Side-chain changes in a nanobody against GMP synthase

The target was the ATP-PPase domain of glutamine-hydrolyzing GMP synthase from Flavobacterium psychrophilum.

Target sequence: FTPNAFVSDMVAELKEKLQDDKVVLGLSGGVDSTVAAVLLHQAIGKNLYCIFVNNGLLRKNEFQSVLDQYKGMGLNVKGVDAGDRFLSELAGISDPETKRKTIGRVFIEVFDDESKIIENVKWLAQGTIYPDVIESVSVKGPSATIKSHHNVGGLPDYMKLQIVEPLRMLFKDEVRRVGATLGIDAELLGR

Starting nanobody, numbered sequentially rather than by an antibody scheme: QLQLQESGPGLVKPSETLSLTCTVSGGSIRRYLYNWGWIRQPPGKGLEWIGDISFRGVTDYNPSLENRVTISVDTSKNQFSLKLSSVTAADTAVYYCARGGLPPLLELAPDVRGQGTLVTVSS

In silico complex, binder last:
């Protein structure tokens, strides 16, 4: 595995697959979504639309600082402060698993609302990495994997988009090395 | 233009192993945004997904077949392969190799497919 070769190959593959289509990507402030965004930006430029959601777990100045870093990289990013919505939805929940599911659901709802504003979006990009893929298959079992796209009608509107996952075949250490090759700030890579 | 071509024996005896190779031409098997897979169509039935593999060797198999199926990739030859062990007459089908996007799985909509090869399981 060579990070420079991966970047070159991935940018070429993304250009071929996506062409002039518009792509939406959720930024979390984490390394995976950041590396995916920079790769897509090199491939499709202005056709990448990033949405960075504040879930209320970041301090106000941290959210703005990360948002400014993304804009400084040349990303087309919209910051969405949804902290009040997350706090409202989490009110009265003490179970850690229920909190995690609620956070995930609210993020998806906010992201879906914001992605609908973008005209003619055809793709959803995700920063999914290889350990996430393996864990999903093992936990859900083969039947869940087969059925995932049979339920398209019941998914949020952003889930009806075609999906692109630039990092799906990479491990976390490989993603961090790619991020370093791309010149991403060590502070963002450490997050 | 990317092309996929199946090769292997058209006749396999019951209890033996069905073995097929897919040769990729007009493009590289080393693709980060695609998986390579096998599907089959038994006579008079619909398409059945067998499994797929990434060029890095990560497999995903149909649960109904996973005990008998092995898919492998050889990037140096630009090829991937299917082995299906302990075959019966129920395994008689047209076998296709295919490329599918990530995600979804190949089972419903491969973007490139071979012409198919009939494999008959018979004494």
């Amino acid at each position: 595995f060579t990070p420079n070769a991966f970047v070159s190959d991935m940018v070429a593959e993304l250009k071929e697959k996506l062409q002039d289509d518009k792509v939406v990507l959720g930024l979390s402030g984490g390394v995976d979504s950041t590396v995916a965004a920079v790769l897509l930006h090199q491939a499709i430029g202005k056709n990448l639309y990033c949405i960075f959601v504040n879930n209320g777990l970041l301090r106000k100045n941290e959210f703005q600082s990360v948002l400014d870093q993304y804009k400084g990289m040349g990303l087309n990013v919209k910051g969405v402060d949804a902290g009040d919505r997350f706090l409202s939805e989490l009110a009265g929940i003490s179970d850690p698993e229920t909190k995690r599911k609620t956070i995930g659901r609210v993020f998806i709802e906010v992201f879906d609302d914001e992605s609908k504003i973008i005209e003619n979006v055809k793709w959803l990009a995700q920063g999914t990495i290889y350990p996430d893929v393996i864990e999903s298959v093992s936990v859900k079992g083969p039947s869940a994997t087969i059925k995932s796209h049979h339920n398209v009608g019941g998914l949020p509107d952003y889930m009806k988009l075609q999906i692109v996952e630039p990092l799906r075949m990479l491990f976390k250490d490989e993603v961090r090395r790619v991020g370093a090759t791309l010149g991403i700030d060590a502070e963002l890579l450490g997050r | 233009q990317l092309q996929l071509q199946e090769s292997g024996p058209g006749l396999v005896k019951p209890s033996e192993t069905l073995s097929l190779t897919c040769t990729v031409s007009g493009g590289s098997i080393r693709r980060y945004l695609y998986n390579w897979g096998w599907i089959r169509q038994p006579p008079g039935k619909g398409l059945e997904w067998i499994g797929d593999i990434s060029f890095r060797g990560v497999t995903d198999y149909n649960p109904s077949l996973e005990n008998r199926v092995t898919i492998s990739v050889d990037t140096s030859k630009n090829q991937f392969s299917l082995k299906l062990s302990s075959v019966t007459a129920a395994d008689t089908a047209v076998y296709y190799c295919a490329r599918g996007g990530l995600p979804p799985l190949l089972e419903l909509a491969p973007d490139v497919r071979g012409q198919g090869t009939l494999v008959t399981v018979s004494s």

All structures and changes in binding described here were predicted by computation, and none was measured.

1. Y32R, in CDR1, made a far poorer predicted binder than its parent, the starting design. The binder's Tyr32 had rested against target Phe6, Met10 and Met169, with a backbone hydrogen bond to target Glu13. With arginine there, the nanobody could not be placed reliably. A charged, flexible side chain was probably a poor substitute for an aromatic ring on this nonpolar patch, and the parent was retained.

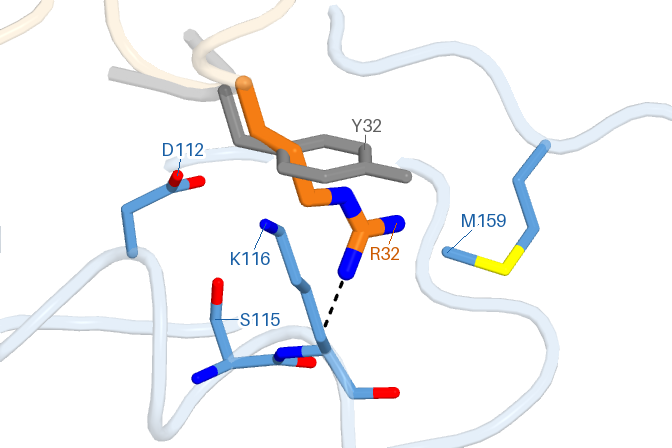
Y32R, with the old binder overlaid on the new pose, showing the old side chain in gray, the new one in orange, and target Asp112, Ser115, Lys116 and Met159 in blue. Only one of the repeated predictions is pictured each time, with dashes for its possible hydrogen bonds; the description keeps to bonds found in a majority of the models.

2. R31Y, at the neighboring CDR1 position, was predicted to impair binding severely and was dropped. The binder's Arg31 had lain against target Glu13 and formed salt bridges with both Glu13 and Glu16 on that helix. Tyrosine has no positive charge to offer these acids, but the variant gave no trustworthy complex, so it remained uncertain whether losing the salt bridges was the cause.

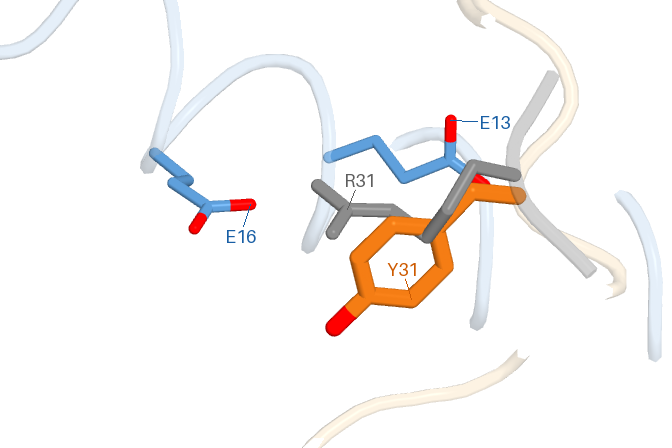
R31Y beside target Glu13 and Glu16.

3. Y32V+E107V, in CDR1 and CDR3, came out far behind in the prediction and was discarded. In the parent, Tyr32 had covered target Phe6, Met10 and Met169, while Glu107 had leaned on target Ile146. No dependable arrangement emerged for the variant. Valine is nonpolar but may be too short to replace the ring, although the two mutations could not be judged separately.

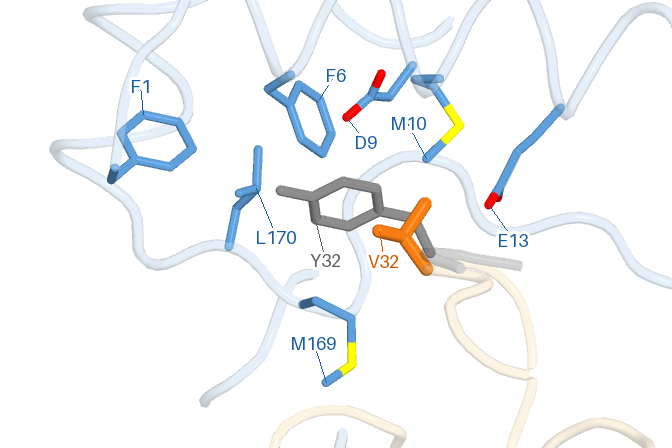
Y32V among target residues including Phe6, Met10, Glu13 and Met169.

4. Y32G was expected to hurt binding greatly, so the tyrosine stayed. Glycine removed the side chain that had met target Phe6, Met10 and Met169, and the position of the nanobody became uncertain. Glycine can still make backbone hydrogen bonds, so the likelier problem was lost packing, perhaps with a looser loop. A need for a large, mostly nonpolar ring would also fit the arginine and valine results.

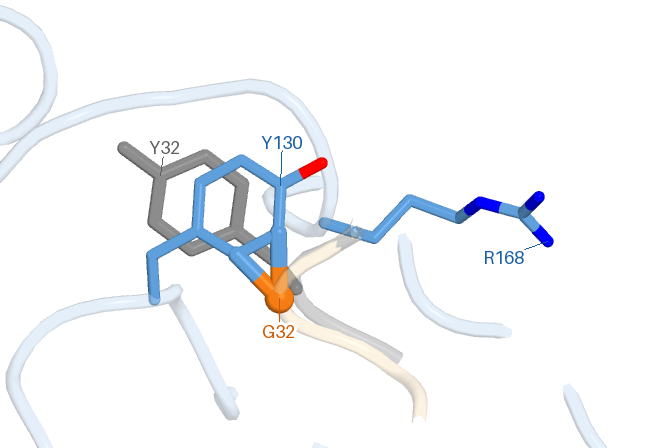
Y32G, with the old binder overlaid on the new pose and target Tyr130 and Arg168 drawn.

5. R31W+N35Y, both in CDR1, left predicted binding about the same and was not adopted. The binder's Trp31 made a backbone hydrogen bond to target Glu13 in place of the arginine's salt bridges, and Tyr35 lost the asparagine's faint contact with target Met169. The nanobody shifted, and its Tyr32, Ser54 and Arg56 also lost contacts with that methionine. However, binder Arg30 now lay against target Glu13 and formed a salt bridge with target Glu16. Arg31 was therefore replaceable in this setting, possibly because its neighbor supplied the charge.

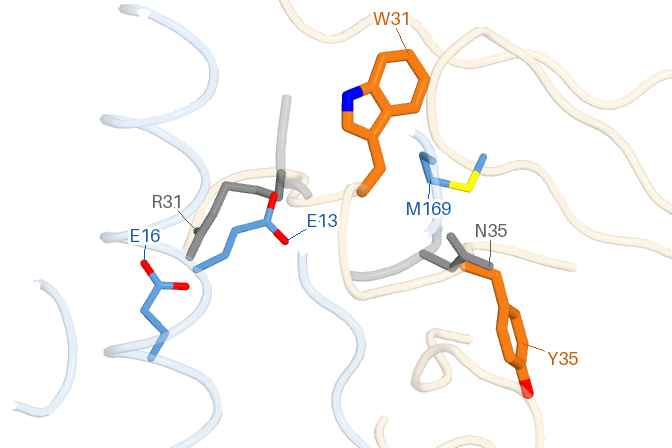
R31W+N35Y with target Glu13, Glu16 and Met169.

6. L102V, in CDR3, came out level with the parent in the prediction, and leucine was kept. The leucine had lain along target Arg168, whereas the shorter valine met target Ile163 in a shifted complex. Binder Pro103 took over the Arg168 contact, binder Glu107 and Leu108 reached target Asn151, and binder Val58 left target Tyr130. These gains and losses seemed to cancel.

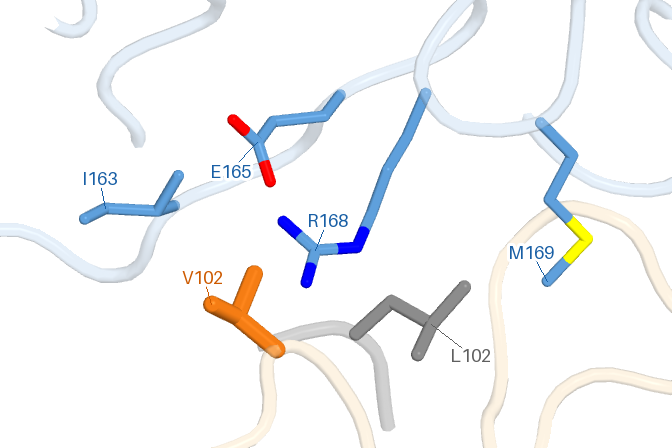
L102V with target Ile163, Glu165, Arg168 and Met169.

7. S54H+P104R, in CDR2 and CDR3, was a better predicted binder and became the new parent. Like the serine before it, binder His54 sat against target Met169. Binder Arg104 just grazed target Lys140, where the proline had made no lasting contact. The nanobody moved, and its Tyr32 and Phe55 came away from target Met169. A histidine ring may cover a methionine better than a small serine does, but the contacts did not clearly explain the gain, and neither mutation could be credited alone.

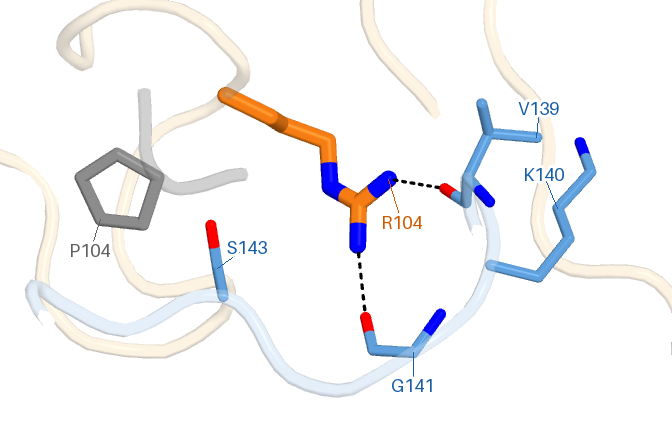
P104R, with the old binder overlaid on the new pose, near target Val139, Lys140, Gly141 and Ser143.

8. H54M+Y61E, both in CDR2, made no appreciable difference to predicted binding and was not carried forward. Binder Met54 kept the contact with target Met169 and also reached target Arg168, while position 61 had no steady partner before or after. Elsewhere, binder Tyr32, Leu33 and Ile39 gained contacts with target Met169, Val164 and Ile146, respectively. Position 54 appeared to accept a flexible nonpolar chain as well as a ring, though the added contacts brought no net benefit.

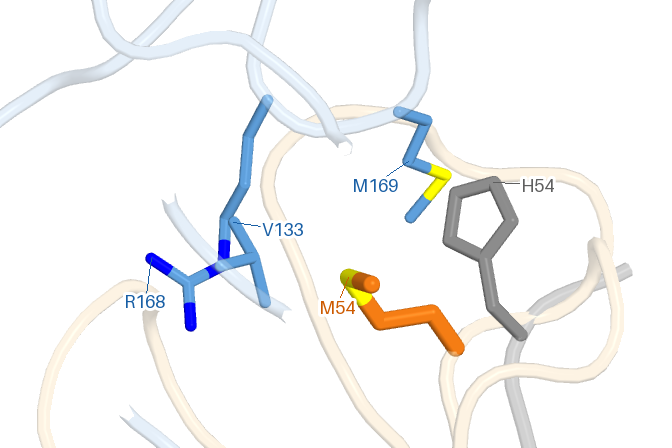
H54M with target Val133, Arg168 and Met169.

9. L106G, in CDR3, was expected neither to help nor to hurt, and the parent stood. The leucine had only brushed target Ser143 and Thr145, and glycine made no stable contact. As the complex rearranged, binder Pro103 and Arg104 formed backbone hydrogen bonds to target Arg168 and Lys147, respectively, and Arg104 also settled against target Ile146. Either the leucine contributed little or its neighbors made up for it.

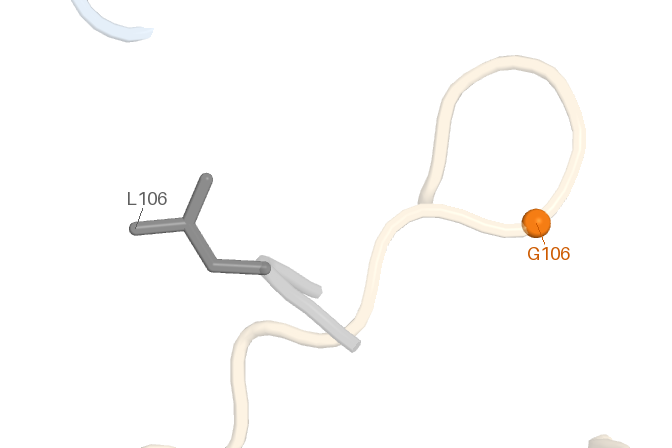
L106G, with the old binder overlaid on the new pose and no target residue near enough to draw.

10. L108K, also in CDR3, left the prediction essentially unchanged and was not kept. The leucine had no consistent partner on the target, and the lysine only skimmed target Gln162. Exchanging a nonpolar side chain for a charged one probably mattered little because this position lay at the margin of the interface, where water can surround a charge.

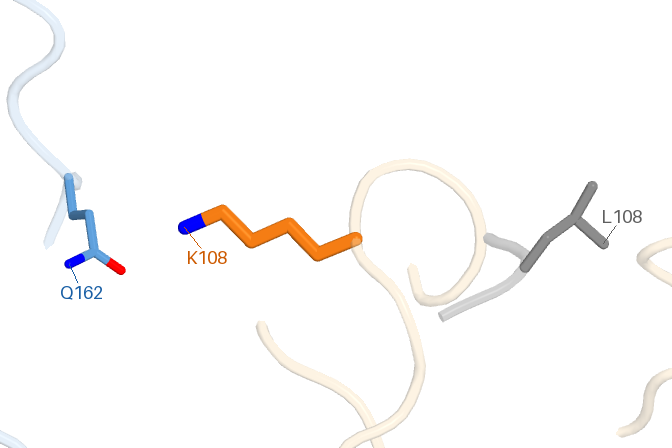
L108K, with the old binder overlaid on the new pose, near target Gln162.

11. N35W, in CDR1, came out slightly behind in the prediction, so asparagine remained. Tryptophan turned a glancing contact with target Met169 into real packing. The nanobody also shifted, bringing its Leu33 onto target Val164 and its framework residues Ile39 and Trp49 onto target Ile146. These added contacts did not explain the small loss, although fitting in the bulky ring may have carried a cost.

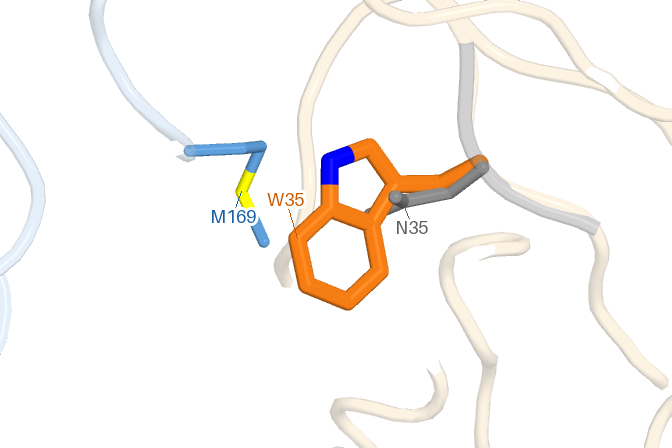
N35W beside target Met169.

12. G100L, in CDR3, was predicted to improve binding slightly and joined the parent. Neither the glycine nor the leucine held any steady contact with the target, but nearby binder Pro103 now rested against target Ile163 and Glu165. The benefit was plausibly indirect: leucine allows fewer backbone shapes than glycine and may have favored a loop conformation that presented the proline to the target.

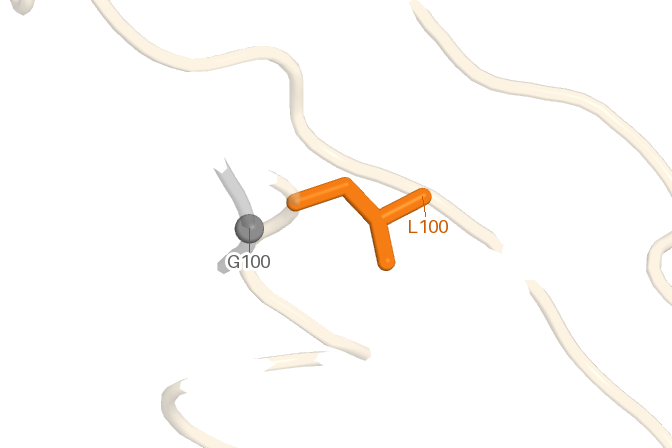
G100L, with no target residue near enough to draw.

13. L105P, further along CDR3, gave a slightly better predicted binder and was carried forward. Neither residue engaged the target consistently, and no contacts changed elsewhere, so the interface offered no explanation. Proline restricts the backbone, and a stiffer loop was one possible reason for the gain.

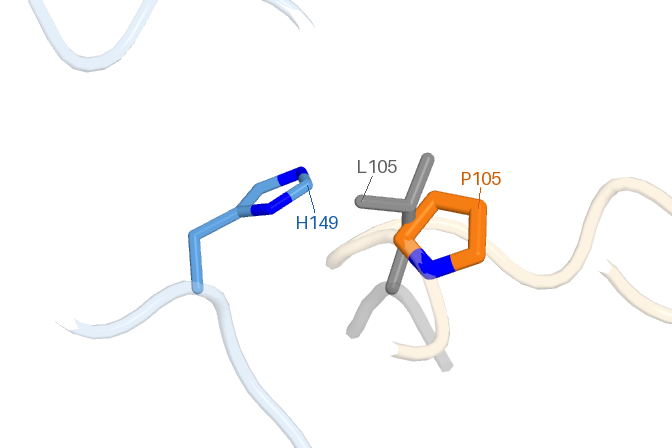
L105P with target His149.

14. L108K, now made on the parent carrying Leu100 and Pro105, came out about even in the prediction and was set aside. Where the leucine had no steady contact, the lysine formed a hydrogen bond to target Gln162. In the shifted complex, binder framework residue Leu47 lay against target Ile146 and His149 and made a main-chain hydrogen bond with the former. Meanwhile, binder Leu33 lost target Leu14, and binder Leu102 lost target Arg168. New contacts at the edge apparently only offset those given up at the main site.

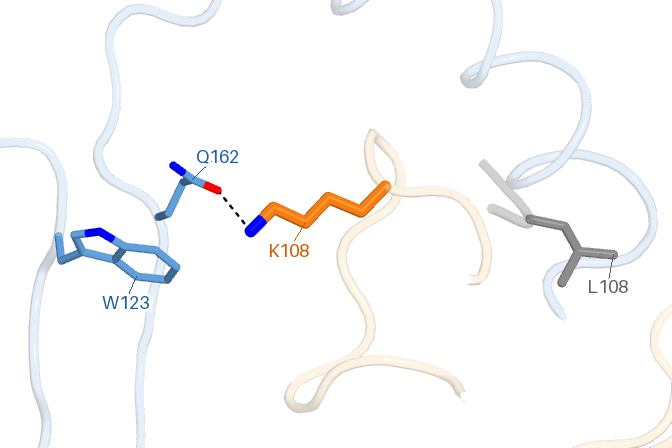
L108K, with the old binder overlaid on the new pose, near target Trp123 and Gln162.

15. L33W, in CDR1, was predicted to impair binding greatly and was rejected. Binder Leu33 had nestled among target Met10, Glu13, Leu14, Lys17 and Val164. Tryptophan kept the backbone hydrogen bond to target Glu13, but exchanged target Leu14 and Lys17 for Glu165 and Pro166. The displaced nanobody gained contacts with target Asp9 and Phe1, while its Leu102 and Pro103 lost their hold on target Arg168, Ile163 and Glu165. The ring was probably too large for the space between helix and strand, and disturbed CDR3 packing as a result.

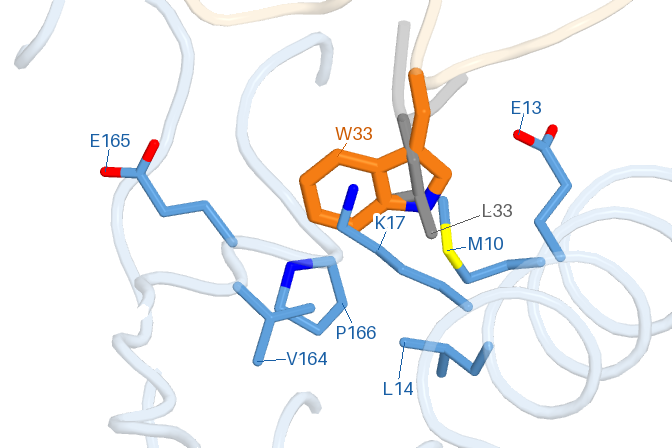
L33W among target Met10, Glu13, Leu14, Lys17, Val164, Glu165 and Pro166.

16. L33R made a far poorer predicted binder, and leucine again stayed. No reliable complex emerged, so the arginine's contacts could not be read. In the leucine's place, it would have brought a long, positively charged side chain against target Met10, Leu14 and Val164, and close to the like charge of target Lys17. Together with the tryptophan result, this suggested a site selective for both moderate size and nonpolar character.

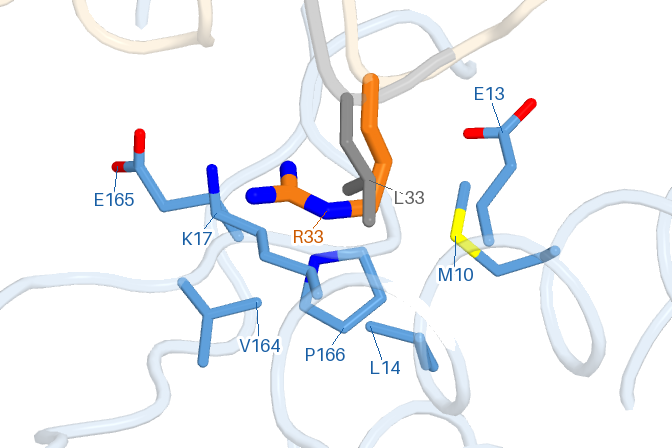
L33R with target residues including Met10, Leu14, Lys17 and Val164.

17. H54Y+R56W, both in CDR2, was expected to hurt binding badly and was not retained. Binder Arg56 had formed a salt bridge with target Glu174 and a hydrogen bond to the backbone of target Met169, whereas tryptophan simply lay against the methionine. Binder Tyr54 traded the histidine's packing on target Met169 for a hydrogen bond to target Arg168. As the nanobody moved, its Val58 left target Met169, its Tyr32 reached target Asp9 and Met169, and its Glu48 met target Ala144. Losing the arginine's polar contacts was a plausible cause, but neither mutation was tried alone.

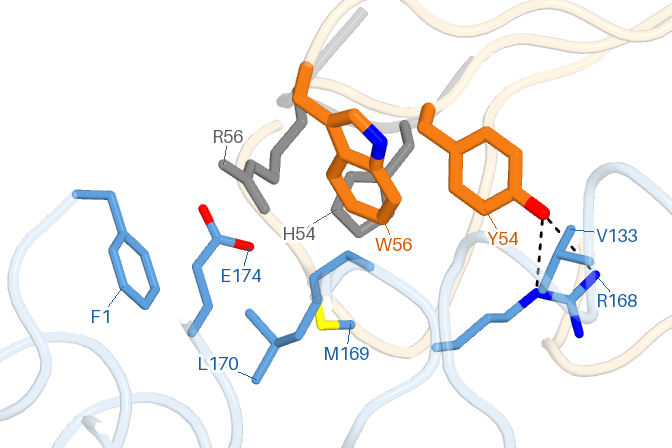
H54Y+R56W with target residues including Arg168, Met169 and Glu174.

The best design overall was the parent established in trial 13, carrying S54H+G100L+P104R+L105P. It was a far better predicted binder than the starting design, and its interface was modelled with confidence.

Final sequence: QLQLQESGPGLVKPSETLSLTCTVSGGSIRRYLYNWGWIRQPPGKGLEWIGDIHFRGVTDYNPSLENRVTISVDTSKNQFSLKLSSVTAADTAVYYCARLGLPRPLELAPDVRGQGTLVTVSS

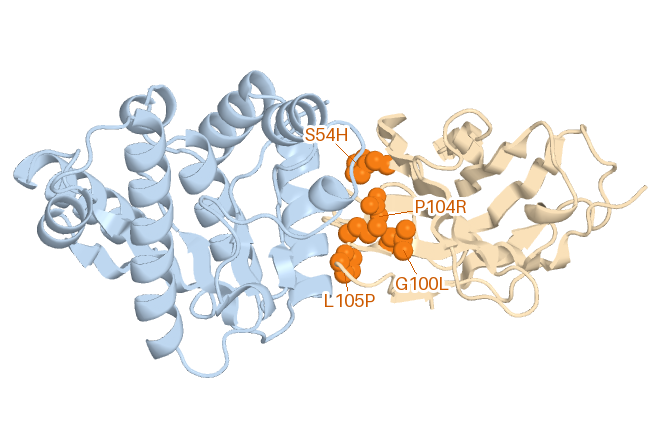
The whole final complex, with the target in pale blue, the binder in pale orange and the side chains that differ from the start as orange spheres.

Against this target, the predictions favor a CDR1 closely fitted to the helix bearing Met10 and Glu13. Binder position 32 appears to need an aromatic ring such as tyrosine over target Phe6 and Met10. Position 33 does best with a leucine-sized nonpolar side chain among target Met10, Leu14 and Val164. Arginine at binder position 31 complements target Glu13 and Glu16, although binder Arg30 may sometimes stand in for it.

In CDR2, the predictions favor covering target Met169 with binder Val58 and a histidine or methionine at position 54, while keeping binder Arg56 paired with target Glu174. The evidence for positions 54 and 56 comes only from paired mutations. In CDR3, they favor binder Leu102 and Pro103 against target Arg168, Ile163 and Glu165, with valine tolerated at 102. Binder Leu100 and Pro105 each add a little, perhaps by shaping the loop.

The changes to avoid, by these predictions, are small or charged residues at binder position 32, very bulky or charged ones at 33, tyrosine alone at 31, and the combination of tyrosine at 54 with tryptophan at 56. Extra contacts around the rim offered little predicted benefit compared with preserving the fit of these central side chains.